Engineer: The target is a DUF4180 domain-containing protein from Alphaproteobacteria: MTHLETLHDTPVLVFEAEGPKLDEHSVNDVLSEAWSADATWLAIPLERLAPGFLDLKTRMAGEVIQKFTNYRVGVAFVGDVTPWTGASTSLRDFVRESNRGRAVWFVLDRAEFEARLADTCASAT

The starting antibody Fv is: VH: QVQLQQSGPEDVKPGASVKISCKASGYSVSSDFDRWNWVKQSPGKGLEWLAHILYRPPKEYNPSLKSRATLTVDKSSSTVYLELRSLTSEDSSVYYCARKNLEDSTEAMEYWGQGTTVTVSS VL: DIVMTQTPSSLPVSLGDQASISCRSSQSLTDIYGNIYLEWYLQKPGQSPKLLIYKASNRFSGVPDRFSGSGSGTDFTLKISRVEAEDLGIYYCFQTLQDPYTFGAGTKLELK

Modelled complex:
């Protein structure tokens, strides 16, 4: 359900589409798995997000992201979010501002994630 | 119930080093989610955050201390250490350790040690 | 560094008074996800600091309901509805948005 990959000298725990959903109750299990694998980044497909994760009124995304940020674990949510951002101005702003940062990204696909990771790693060195 | 016990007072000369211990006890310690903080209080003054350590890297320090401080953890004894080097009289203070557990929703410094007084005098 | 400005520096009260303490940060402590990185601590004479309020408005376990925290962005307030003798001491606000984490200078709550 997950596997470790090294991308641009960065250990990334890559989540497969099938498996337990991510929410505020399961985020600690995800953190524990990342630490066991010595991963510093997560790549999580949208299929692994619990219902309501992309609904900002639930606060689910904020709480989950706060945990990753507090433990210095980067996260990329992989997939097409336009069905949700098209219906919510607040989510569109949330996604845009996240993508301006260095630790929480919403990317369309694996290629976009890798490109961002390469840029971030080059800047940190 | 978590309790934090710090090492006793230190009286040292300028240029010396000091290593302060902070031992946690209790039945519900989770070192994977613990963040250990050190806070300084100079006589008659307020609080200054110095550093924190997660169970695993990275360690993060107030930039003013980075070259003079080392945080270590001994997981088997549930003890965190702050070592301060090249001490000056401005380092004379009470030093507190404080534990923040990020497993629950509080995510703040819930438990504090009793403080360790360090006196640097010629 | 984020500067935390507390006012007043000293707040003389009579027991039973309402007290209000202000904390202002040099930048927003509310992130784009809606999380608030502001805490309040009380240090009584001769004691270690103790947590009162986390995430700006949540009372820590065992803290009396006469304490309330409010605010977002850059402006935060701690209120005590009826001051009791056990409430005397120095109150600190504390931000954890950005390293280095910083305290306000403190507000001493003392009897007139």
């Amino acid at each position: 359900m997950t596997h470790l990959e090294t991308l641009h000298d960065t250990p990334v725990l890559v989540f497969e589409a099938e498996g337990p959903k991510l929410d505020e109750h399961s985020v600690n299990d995800v953190l524990s798995e990342a630490w066991s694998a010595d991963a510093t980044w997560l790549a999580i497909p949208l299929e692994r997000l619990a219902p309501g994760f992309l609904d900002l009124k639930t606060r689910m995304a904020g709480e989950v992201i706060q945990k990753f940020t507090n433990y210095r674990v980067g996260v990329a949510f992989v997939g097409d979010v336009t069905p949700w951002t098209g219906a919510s101005t607040s989510l569109r702003d949330f996604v845009r501002e996240s993508n301006r940062g260095r630790a929480v990204w919403f990317v369309l696909d694996r290629a976009e994630f890798e490109a961002r990771l390469a840029d971030t790693c080059a800047s940190a060195t | 119930q978590v309790q934090l016990q710090q090492s006793g007072p230190e009286d040292v000369k300028p240029g010396a080093s000091v290593k302060i211990s902070c031992k946690a006890s209790g039945y519900s310690v989770s070192s994977d989610f613990d963040r250990w903080n050190w806070v300084k209080q100079s006589p008659g003054k307020g609080l200054e955050w110095l550093a924190h350590i997660l169970y695993r890297p990275p360690k993060e320090y107030n930039p003013s201390l980075k070259s003079r401080a080392t945080l270590t953890v001994d997981k088997s004894s549930s003890t965190v250490y702050l070592e301060l080097r090249s001490l000056t009289s401005e380092d004379s203070s009470v030093y507190y350790c404080a534990r923040k557990n990020l497993e629950d929703s509080t995510e703040a410094m819930e438990y504090w040690g009793q403080g360790t007084t360090v006196t640097v005098s010629s | 560094d984020i500067v935390m400005t507390q006012t007043p520096s000293s707040l003389p009260v009579s027991l039973g008074d309402q007290a209000s303490i202000s904390c202002r940060s040099s930048q927003s402590l509310t992130d784009i996800y809606g999380n608030i990185y502001l805490e309040w601590y009380l240090q009584k004479p001769g004691q270690s600091p103790k947590l009162l309020i986390y995430k700006a408005s949540n009372r820590f376990s065992g803290v009396p309901d006469r304490f309330s925290g409010s605010g977002s962005g850059t402006d935060f307030t701690l209120k005590i509805s009826r001051v009791e003798a056990e409430d005397l001491g120095i109150y600190y606000c504390f931000q954890t948005l950005q390293d280095p984490y910083t305290f306000g200078a403190g507000t001493k709550l003392e009897l007139k």

Analyst: All structures and binding changes here are computed predictions, with nothing measured experimentally.

Engineer: What happens with H:Arg56→Ser, L:Ile32→Trp and L:Tyr33→Phe?

Analyst: The variant ranks worse than the starting design, our incumbent. Numbering is sequential along each chain; H: and L: mark the heavy and light chains, and unprefixed residues are the target's. In the incumbent, H:Arg56 in CDR-H2 lies against Trp35 and pairs with Asp38. In CDR-L1, L:Ile32 touches Glu97, while L:Tyr33 meets Ile65, Phe94 and Val104 and hydrogen-bonds to Ser98. The variant has no reliable placement, so its contacts cannot explain the loss.

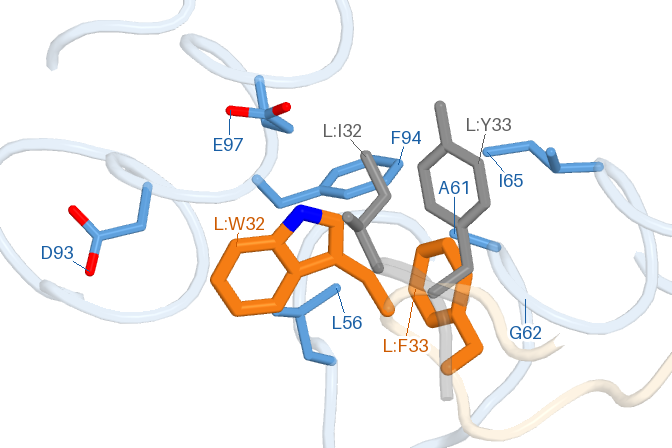
L:Tyr33→Phe and L:Ile32→Trp near Ile65, Phe94 and Glu97, with old side chains gray, new ones orange and target residues blue. Each close-up shows one of several predicted models, with close polar atoms joined by dashes; the text goes by what most predictions agree on, which may be fewer bonds.

Engineer: And just L:Ile32→Trp with L:Tyr33→Phe?

Analyst: That also ranks worse, again with an uncertain pose. The light-chain pair therefore costs something even with H:Arg56 intact, though either substitution could be responsible.

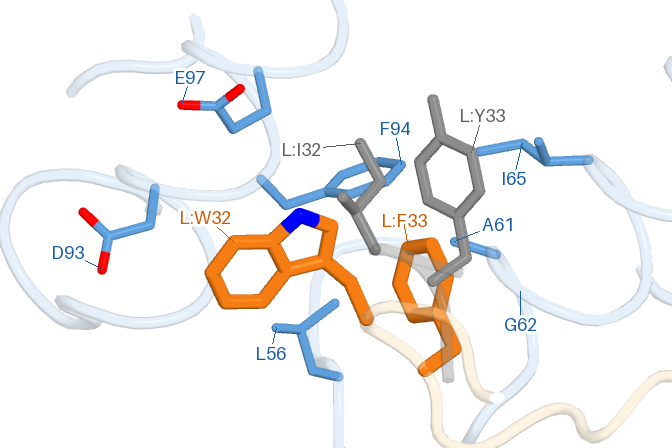
L:Tyr33→Phe and L:Ile32→Trp beside Leu56, Ile65, Phe94 and Glu97.

Engineer: What about H:Leu102→Met, L:Gly34→Tyr and L:Asn35→Gly?

Analyst: The calculation disfavors them. H:Leu102 in CDR-H3 normally rests on Tyr71, L:Gly34 grazes Arg59, and L:Asn35 hydrogen-bonds to Arg59 and the Gly62 backbone. Glycine cannot supply those side-chain bonds, but without a dependable pose the cause stays open.

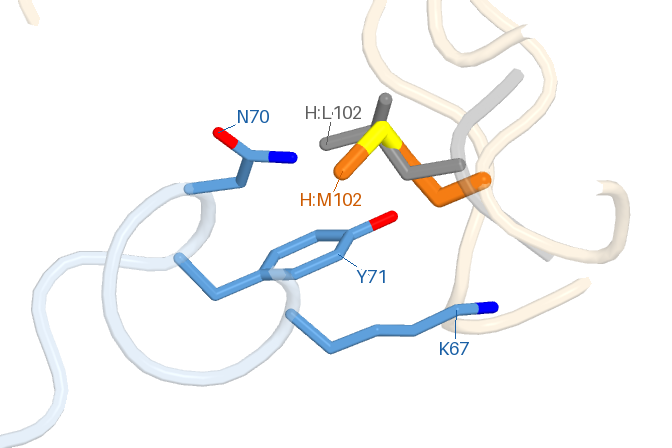
H:Leu102→Met with Lys67, Asn70 and Tyr71.

Engineer: Suppose we combine H:Arg35→Val with L:Tyr33→Phe.

Analyst: This is a far better predicted binder and becomes the incumbent. H:Arg35 in CDR-H1 bonded to the Asn70 backbone but sat near the like-charged Arg72; valine instead packs against Tyr71. The antibody shifts, giving up its salt bridges from H:Arg56 and H:Glu60, and L:Phe33 settles among Leu56, Arg59, Ala61, Gly62, Leu91 and Phe94. Relieving repulsion and shedding a hydroxyl in a largely nonpolar pocket may both help, but neither is tested alone.

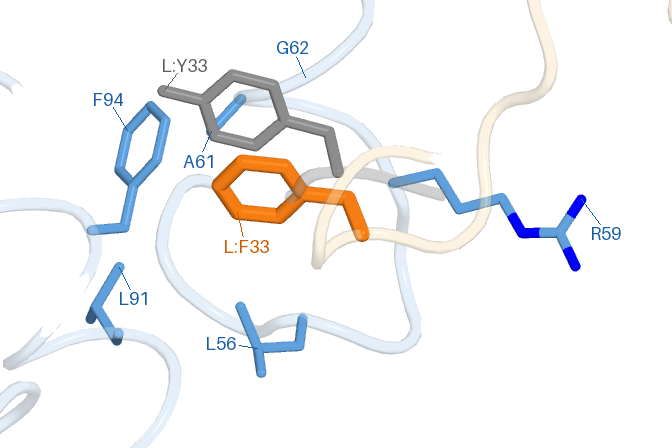
L:Tyr33→Phe among Leu56, Leu91 and Phe94, with the old binder overlaid on the new pose.

Engineer: How do H:Val35→Glu and L:Phe33→Tyr compare?

Analyst: They rank far worse, and no convincing pose emerges. A charge replaces the valine against Tyr71 and a hydroxyl returns to the pocket residue, so the added polarity plausibly suits these sites poorly.

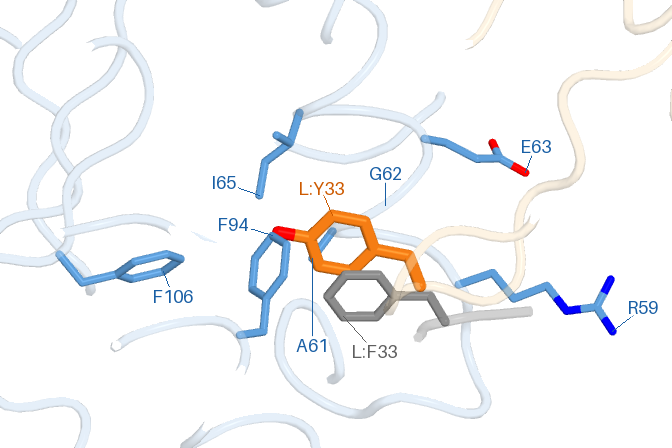
L:Phe33→Tyr near Gly62, Ile65 and Phe94, with the variant overlaid on the earlier pose.

Engineer: What do H:Arg56→Ser and H:Pro57→Gly do?

Analyst: The pair is predicted to bind better, and both are carried forward. The arginine now only brushed the target and the proline had no steady contact; their replacements just skim Trp35. Nearby, H:Pro58 gains Tyr71 and H:Glu60 regains its Arg72 salt bridge, although H:His52 loses a bond to Asn70. A more flexible CDR-H2 may seat these neighbors better.

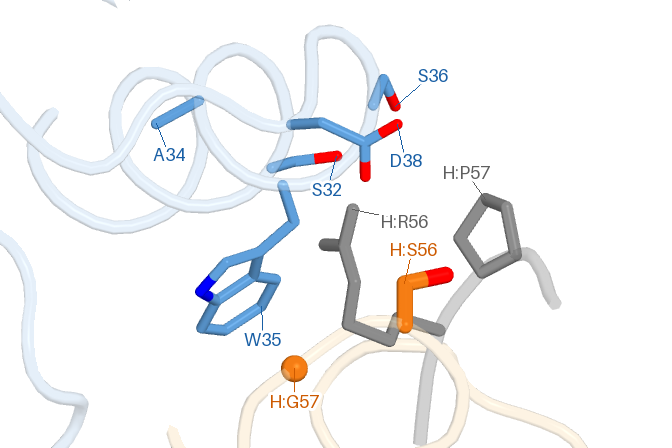
H:Arg56→Ser and H:Pro57→Gly near Ser32, Trp35 and Asp38.

Engineer: And H:Ser56→Val with L:Leu97→Asn?

Analyst: That makes a much poorer predicted binder. Valine packs more closely on Trp35, and L:Asn97 in CDR-L3 retains the leucine's backbone bond to Gln66. These contacts do not account for the drop.

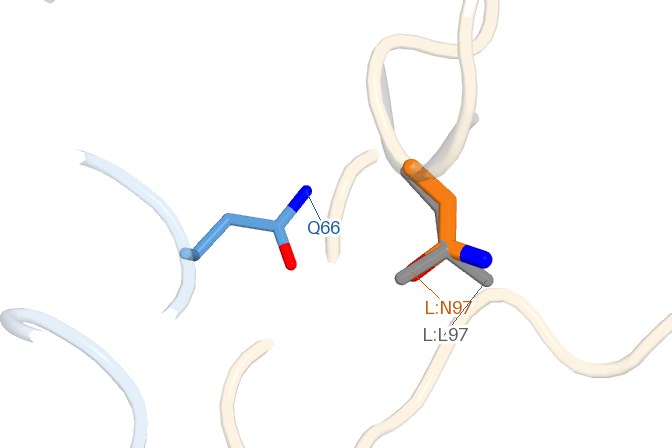
L:Leu97→Asn beside Gln66.

Engineer: How does H:Val35→Tyr fare with H:Lys100→Phe?

Analyst: It ranks far worse. Valine packed on Tyr71 and the CDR-H3 lysine grazed it, whereas both new rings meet Ser90 in a shifted pose. H:His52 and H:Pro58 also leave Tyr71, suggesting that the added bulk displaces the heavy chain.

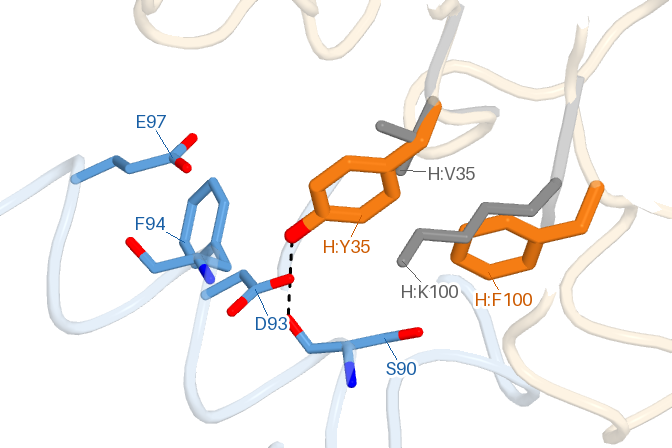
H:Val35→Tyr and H:Lys100→Phe near Ser90, Asp93 and Phe94, with the old binder overlaid on the new pose.

Engineer: What about H:Leu102→Met and L:Tyr101→Leu?

Analyst: The calculation strongly disfavors them. Methionine keeps the packing on Tyr71 and the backbone bond to Lys67, but loses the bond to Asn28. In CDR-L3, leucine cannot replace the hydrogen bond from L:Tyr101 to Asn70. CDR-H2 also loosens its hold on Tyr71 and Arg72, and gains elsewhere apparently fail to compensate.

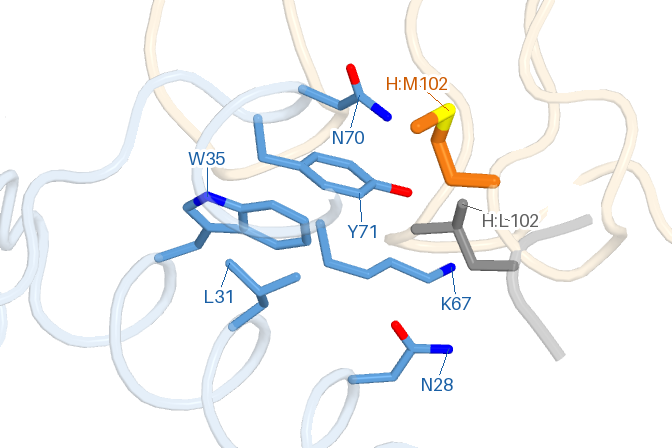
H:Leu102→Met among Asn28, Lys67, Asn70 and Tyr71.

Engineer: Take H:Glu60→Tyr together with H:Glu107→Phe.

Analyst: They are predicted to bind far worse, with no trustworthy placement. H:Glu60 paired with Arg72, and H:Glu107 in CDR-H3 with Lys67. Both salt bridges become impossible at once, so this trial cannot say which matters.

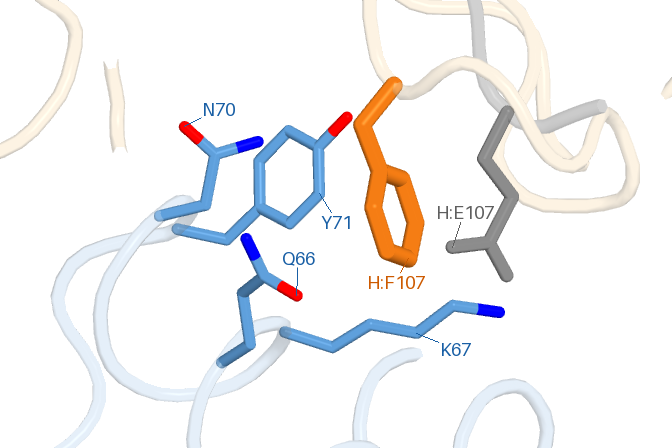
H:Glu107→Phe near Gln66, Lys67, Asn70 and Tyr71.

Engineer: And H:Leu54→Phe, L:Asp31→Pro and L:Asp99→Leu?

Analyst: The set ranks far worse. At H:54 in CDR-H2, phenylalanine meets Trp35 and Tyr71 as leucine did, while L:31 stays peripheral. L:Leu99 in CDR-L3 touches Arg72 but cannot keep the aspartate's salt bridge. That loss may contribute, as may H:Val35 and H:Pro58 leaving Tyr71.

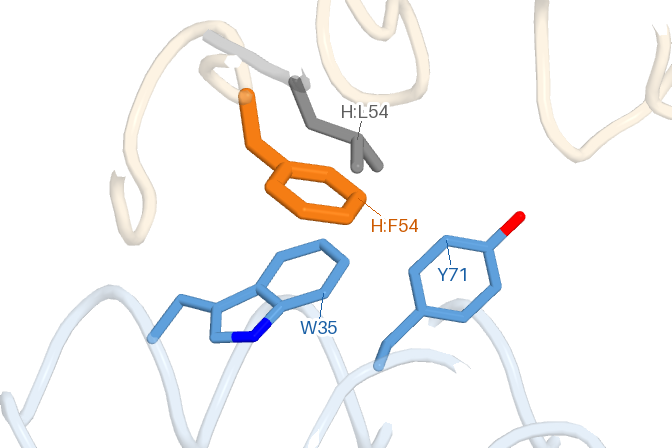
H:Leu54→Phe with Trp35 and Tyr71.

Engineer: What comes of H:His52→Tyr, H:Glu60→Tyr and L:Leu97→Phe?

Analyst: This variant is a better predicted binder and takes over as incumbent. H:Tyr52 in CDR-H2 keeps the packing on Tyr71 and adds a hydrogen bond to the Asn70 backbone. H:Tyr60 lies against Arg72 without the salt bridge, and L:Phe97 adds packing on Gln66 to the existing backbone bond. Aromatic faces can suit arginine and amide groups, though the credit belongs to the set. The H:60 salt bridge appears dispensable here.

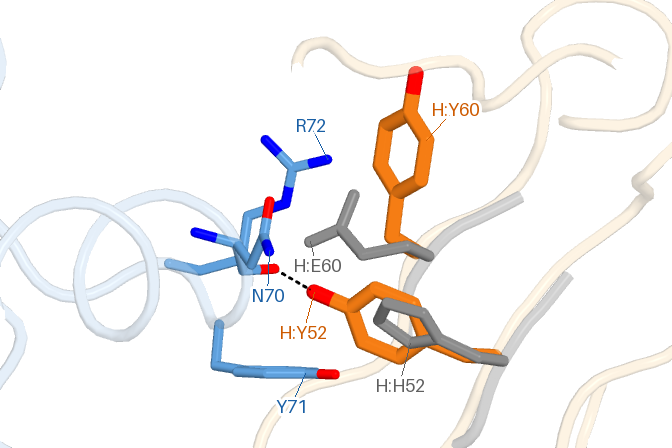
H:His52→Tyr and H:Glu60→Tyr beside Asn70, Tyr71 and Arg72.

Engineer: How about H:Ser56→Lys, H:Leu102→Phe and L:Thr96→Ser?

Analyst: They rank far worse. H:56 still only skims Trp35, and L:96 in CDR-L3 loses its faint contacts. H:Phe102 touches Asn70 and Tyr71 but lacks the leucine's backbone bonds to Asn28 and Lys67. The pose shifts and H:Tyr52 leaves Asn70 and Tyr71, perhaps because the new ring fits poorly.

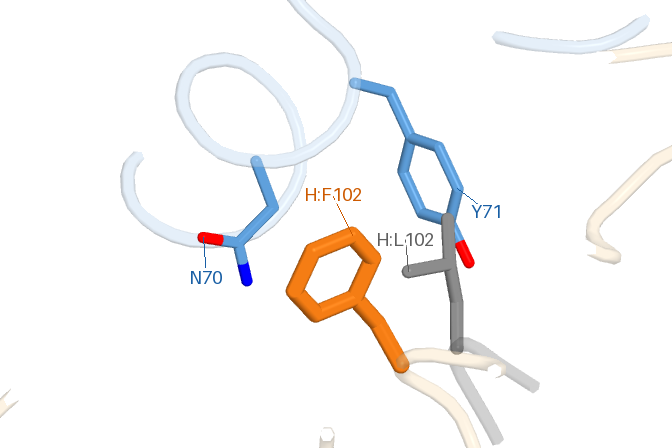
H:Leu102→Phe by Asn70 and Tyr71, with the old binder overlaid on the new pose.

Engineer: And H:Leu102→Val with L:Asn35→Lys?

Analyst: Predicted binding is much worse. The shorter valine meets Trp35 and Tyr71 but loses the Asn28 bond and the packing on Lys67. L:Lys35 lies on Gln66, abandoning the asparagine's bond to the Arg59 backbone, possibly through charge repulsion. H:Tyr52 and H:Pro58 lose packing too.

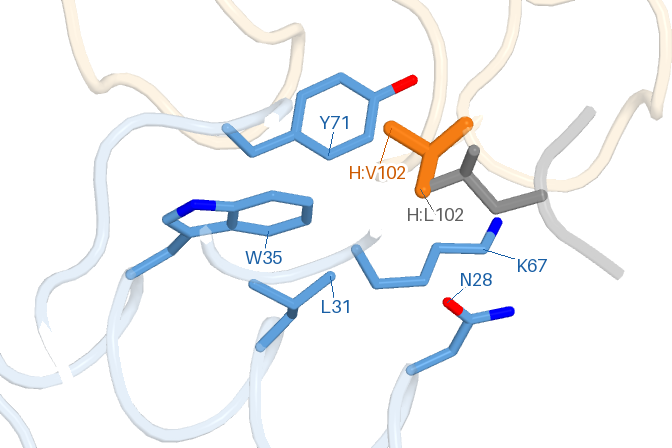
H:Leu102→Val among Asn28, Trp35, Lys67 and Tyr71.

Engineer: What if we make H:Tyr60→Glu, H:Glu107→Gln and L:Phe97→Leu?

Analyst: The calculation heavily disfavors that. H:Glu60 recovers its Arg72 salt bridge, but L:Leu97 loses the packing on Gln66 and neutral H:Gln107 only grazes Lys67. Both trials removing H:Glu107 fare badly, which suggests its charge matters, though other substitutions accompany it each time.

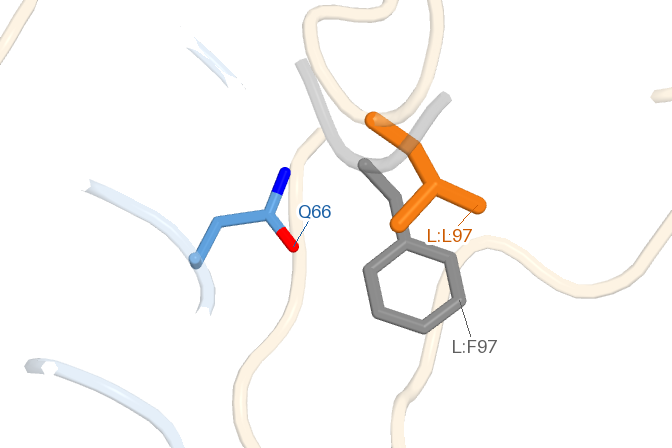
L:Phe97→Leu next to Gln66.

Engineer: How do H:Tyr52→Trp, H:Leu102→Glu and L:Asp31→His do?

Analyst: They give a far poorer predicted binder. H:Glu102 keeps the backbone bonds and adds a Lys67 salt bridge and a Tyr71 hydrogen bond, while L:His31 gains packing on Gly62 and Phe94. However, H:Trp52 loses the Asn70 bond, H:Pro58 leaves Tyr71 and Arg72, and H:Glu107 approaches the like-charged Glu63. Those costs, perhaps with that of burying a charge, seem to outweigh the gains.

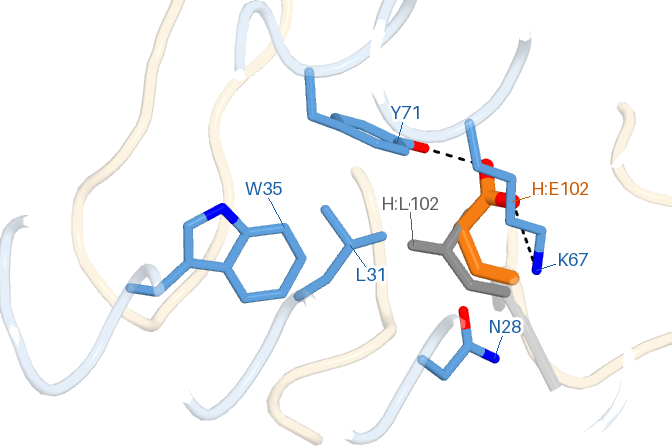
H:Leu102→Glu among Asn28, Lys67 and Tyr71.

Engineer: And H:Leu102→Arg, L:Ile32→Lys and L:Tyr101→Asn?

Analyst: They rank far worse, and the pose is unresolved. In the incumbent, H:Leu102 lies against Lys67 and Tyr71, L:Ile32 against Leu56 and Phe94, and L:Tyr101 bonds to Asn70. Positive charges probably suit neither packing site, and asparagine may be too short to reach Asn70.

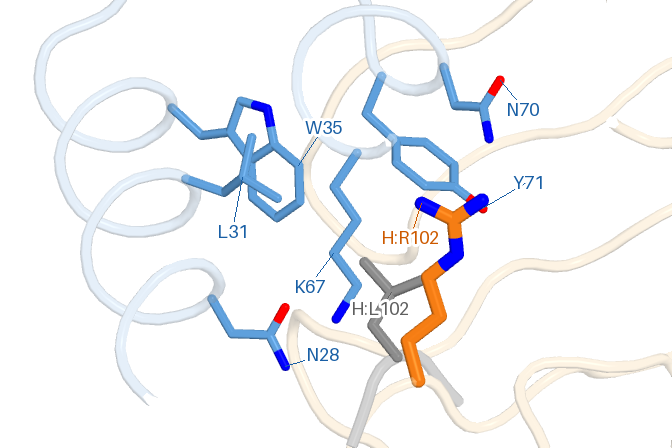
H:Leu102→Arg near Lys67, Asn70 and Tyr71, with the variant overlaid on the earlier pose.

Engineer: Which design is best overall?

Analyst: The incumbent carrying H:Arg35→Val, H:His52→Tyr, H:Arg56→Ser, H:Pro57→Gly, H:Glu60→Tyr, L:Tyr33→Phe and L:Leu97→Phe. It ranks far better than the start, with a confidently predicted interface.

Its sequence is: VH: QVQLQQSGPEDVKPGASVKISCKASGYSVSSDFDVWNWVKQSPGKGLEWLAYILYSGPKYYNPSLKSRATLTVDKSSSTVYLELRSLTSEDSSVYYCARKNLEDSTEAMEYWGQGTTVTVSS VL: DIVMTQTPSSLPVSLGDQASISCRSSQSLTDIFGNIYLEWYLQKPGQSPKLLIYKASNRFSGVPDRFSGSGSGTDFTLKISRVEAEDLGIYYCFQTFQDPYTFGAGTKLELK

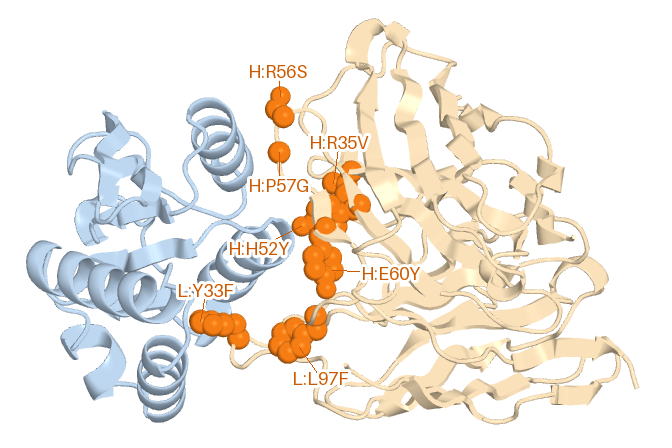
The whole final complex, target pale blue and binder pale orange, with side chains that differ from the start as orange spheres.

Engineer: So what does this target want from a binder?

Analyst: The predictions favor close packing around Tyr71 and neighboring Trp35, supplied by a small nonpolar H:Val35, H:Leu54, H:Pro58, H:Leu102 and the aromatic H:Phe33 and H:Tyr52. Small residues at H:56 and H:57 seem to help that loop settle. The patch around Leu56 and Phe94 takes hydrophobic L:Ile32 and L:Phe33, while Arg72 and Gln66 accept the rings of H:Tyr60 and L:Phe97.

The favored polar contacts pair acidic H:Glu107 with Lys67 and L:Asp99 with Arg72, and hydrogen-bond H:Tyr52 and L:Tyr101 to Asn70 and L:Asn35 to Arg59. The calculations argue against charge or bulk at H:35, replacing H:Leu102, putting charges on the hydrophobic patch, and removing those polar partners. Because the substitutions come in groups, each single-position preference remains an inference.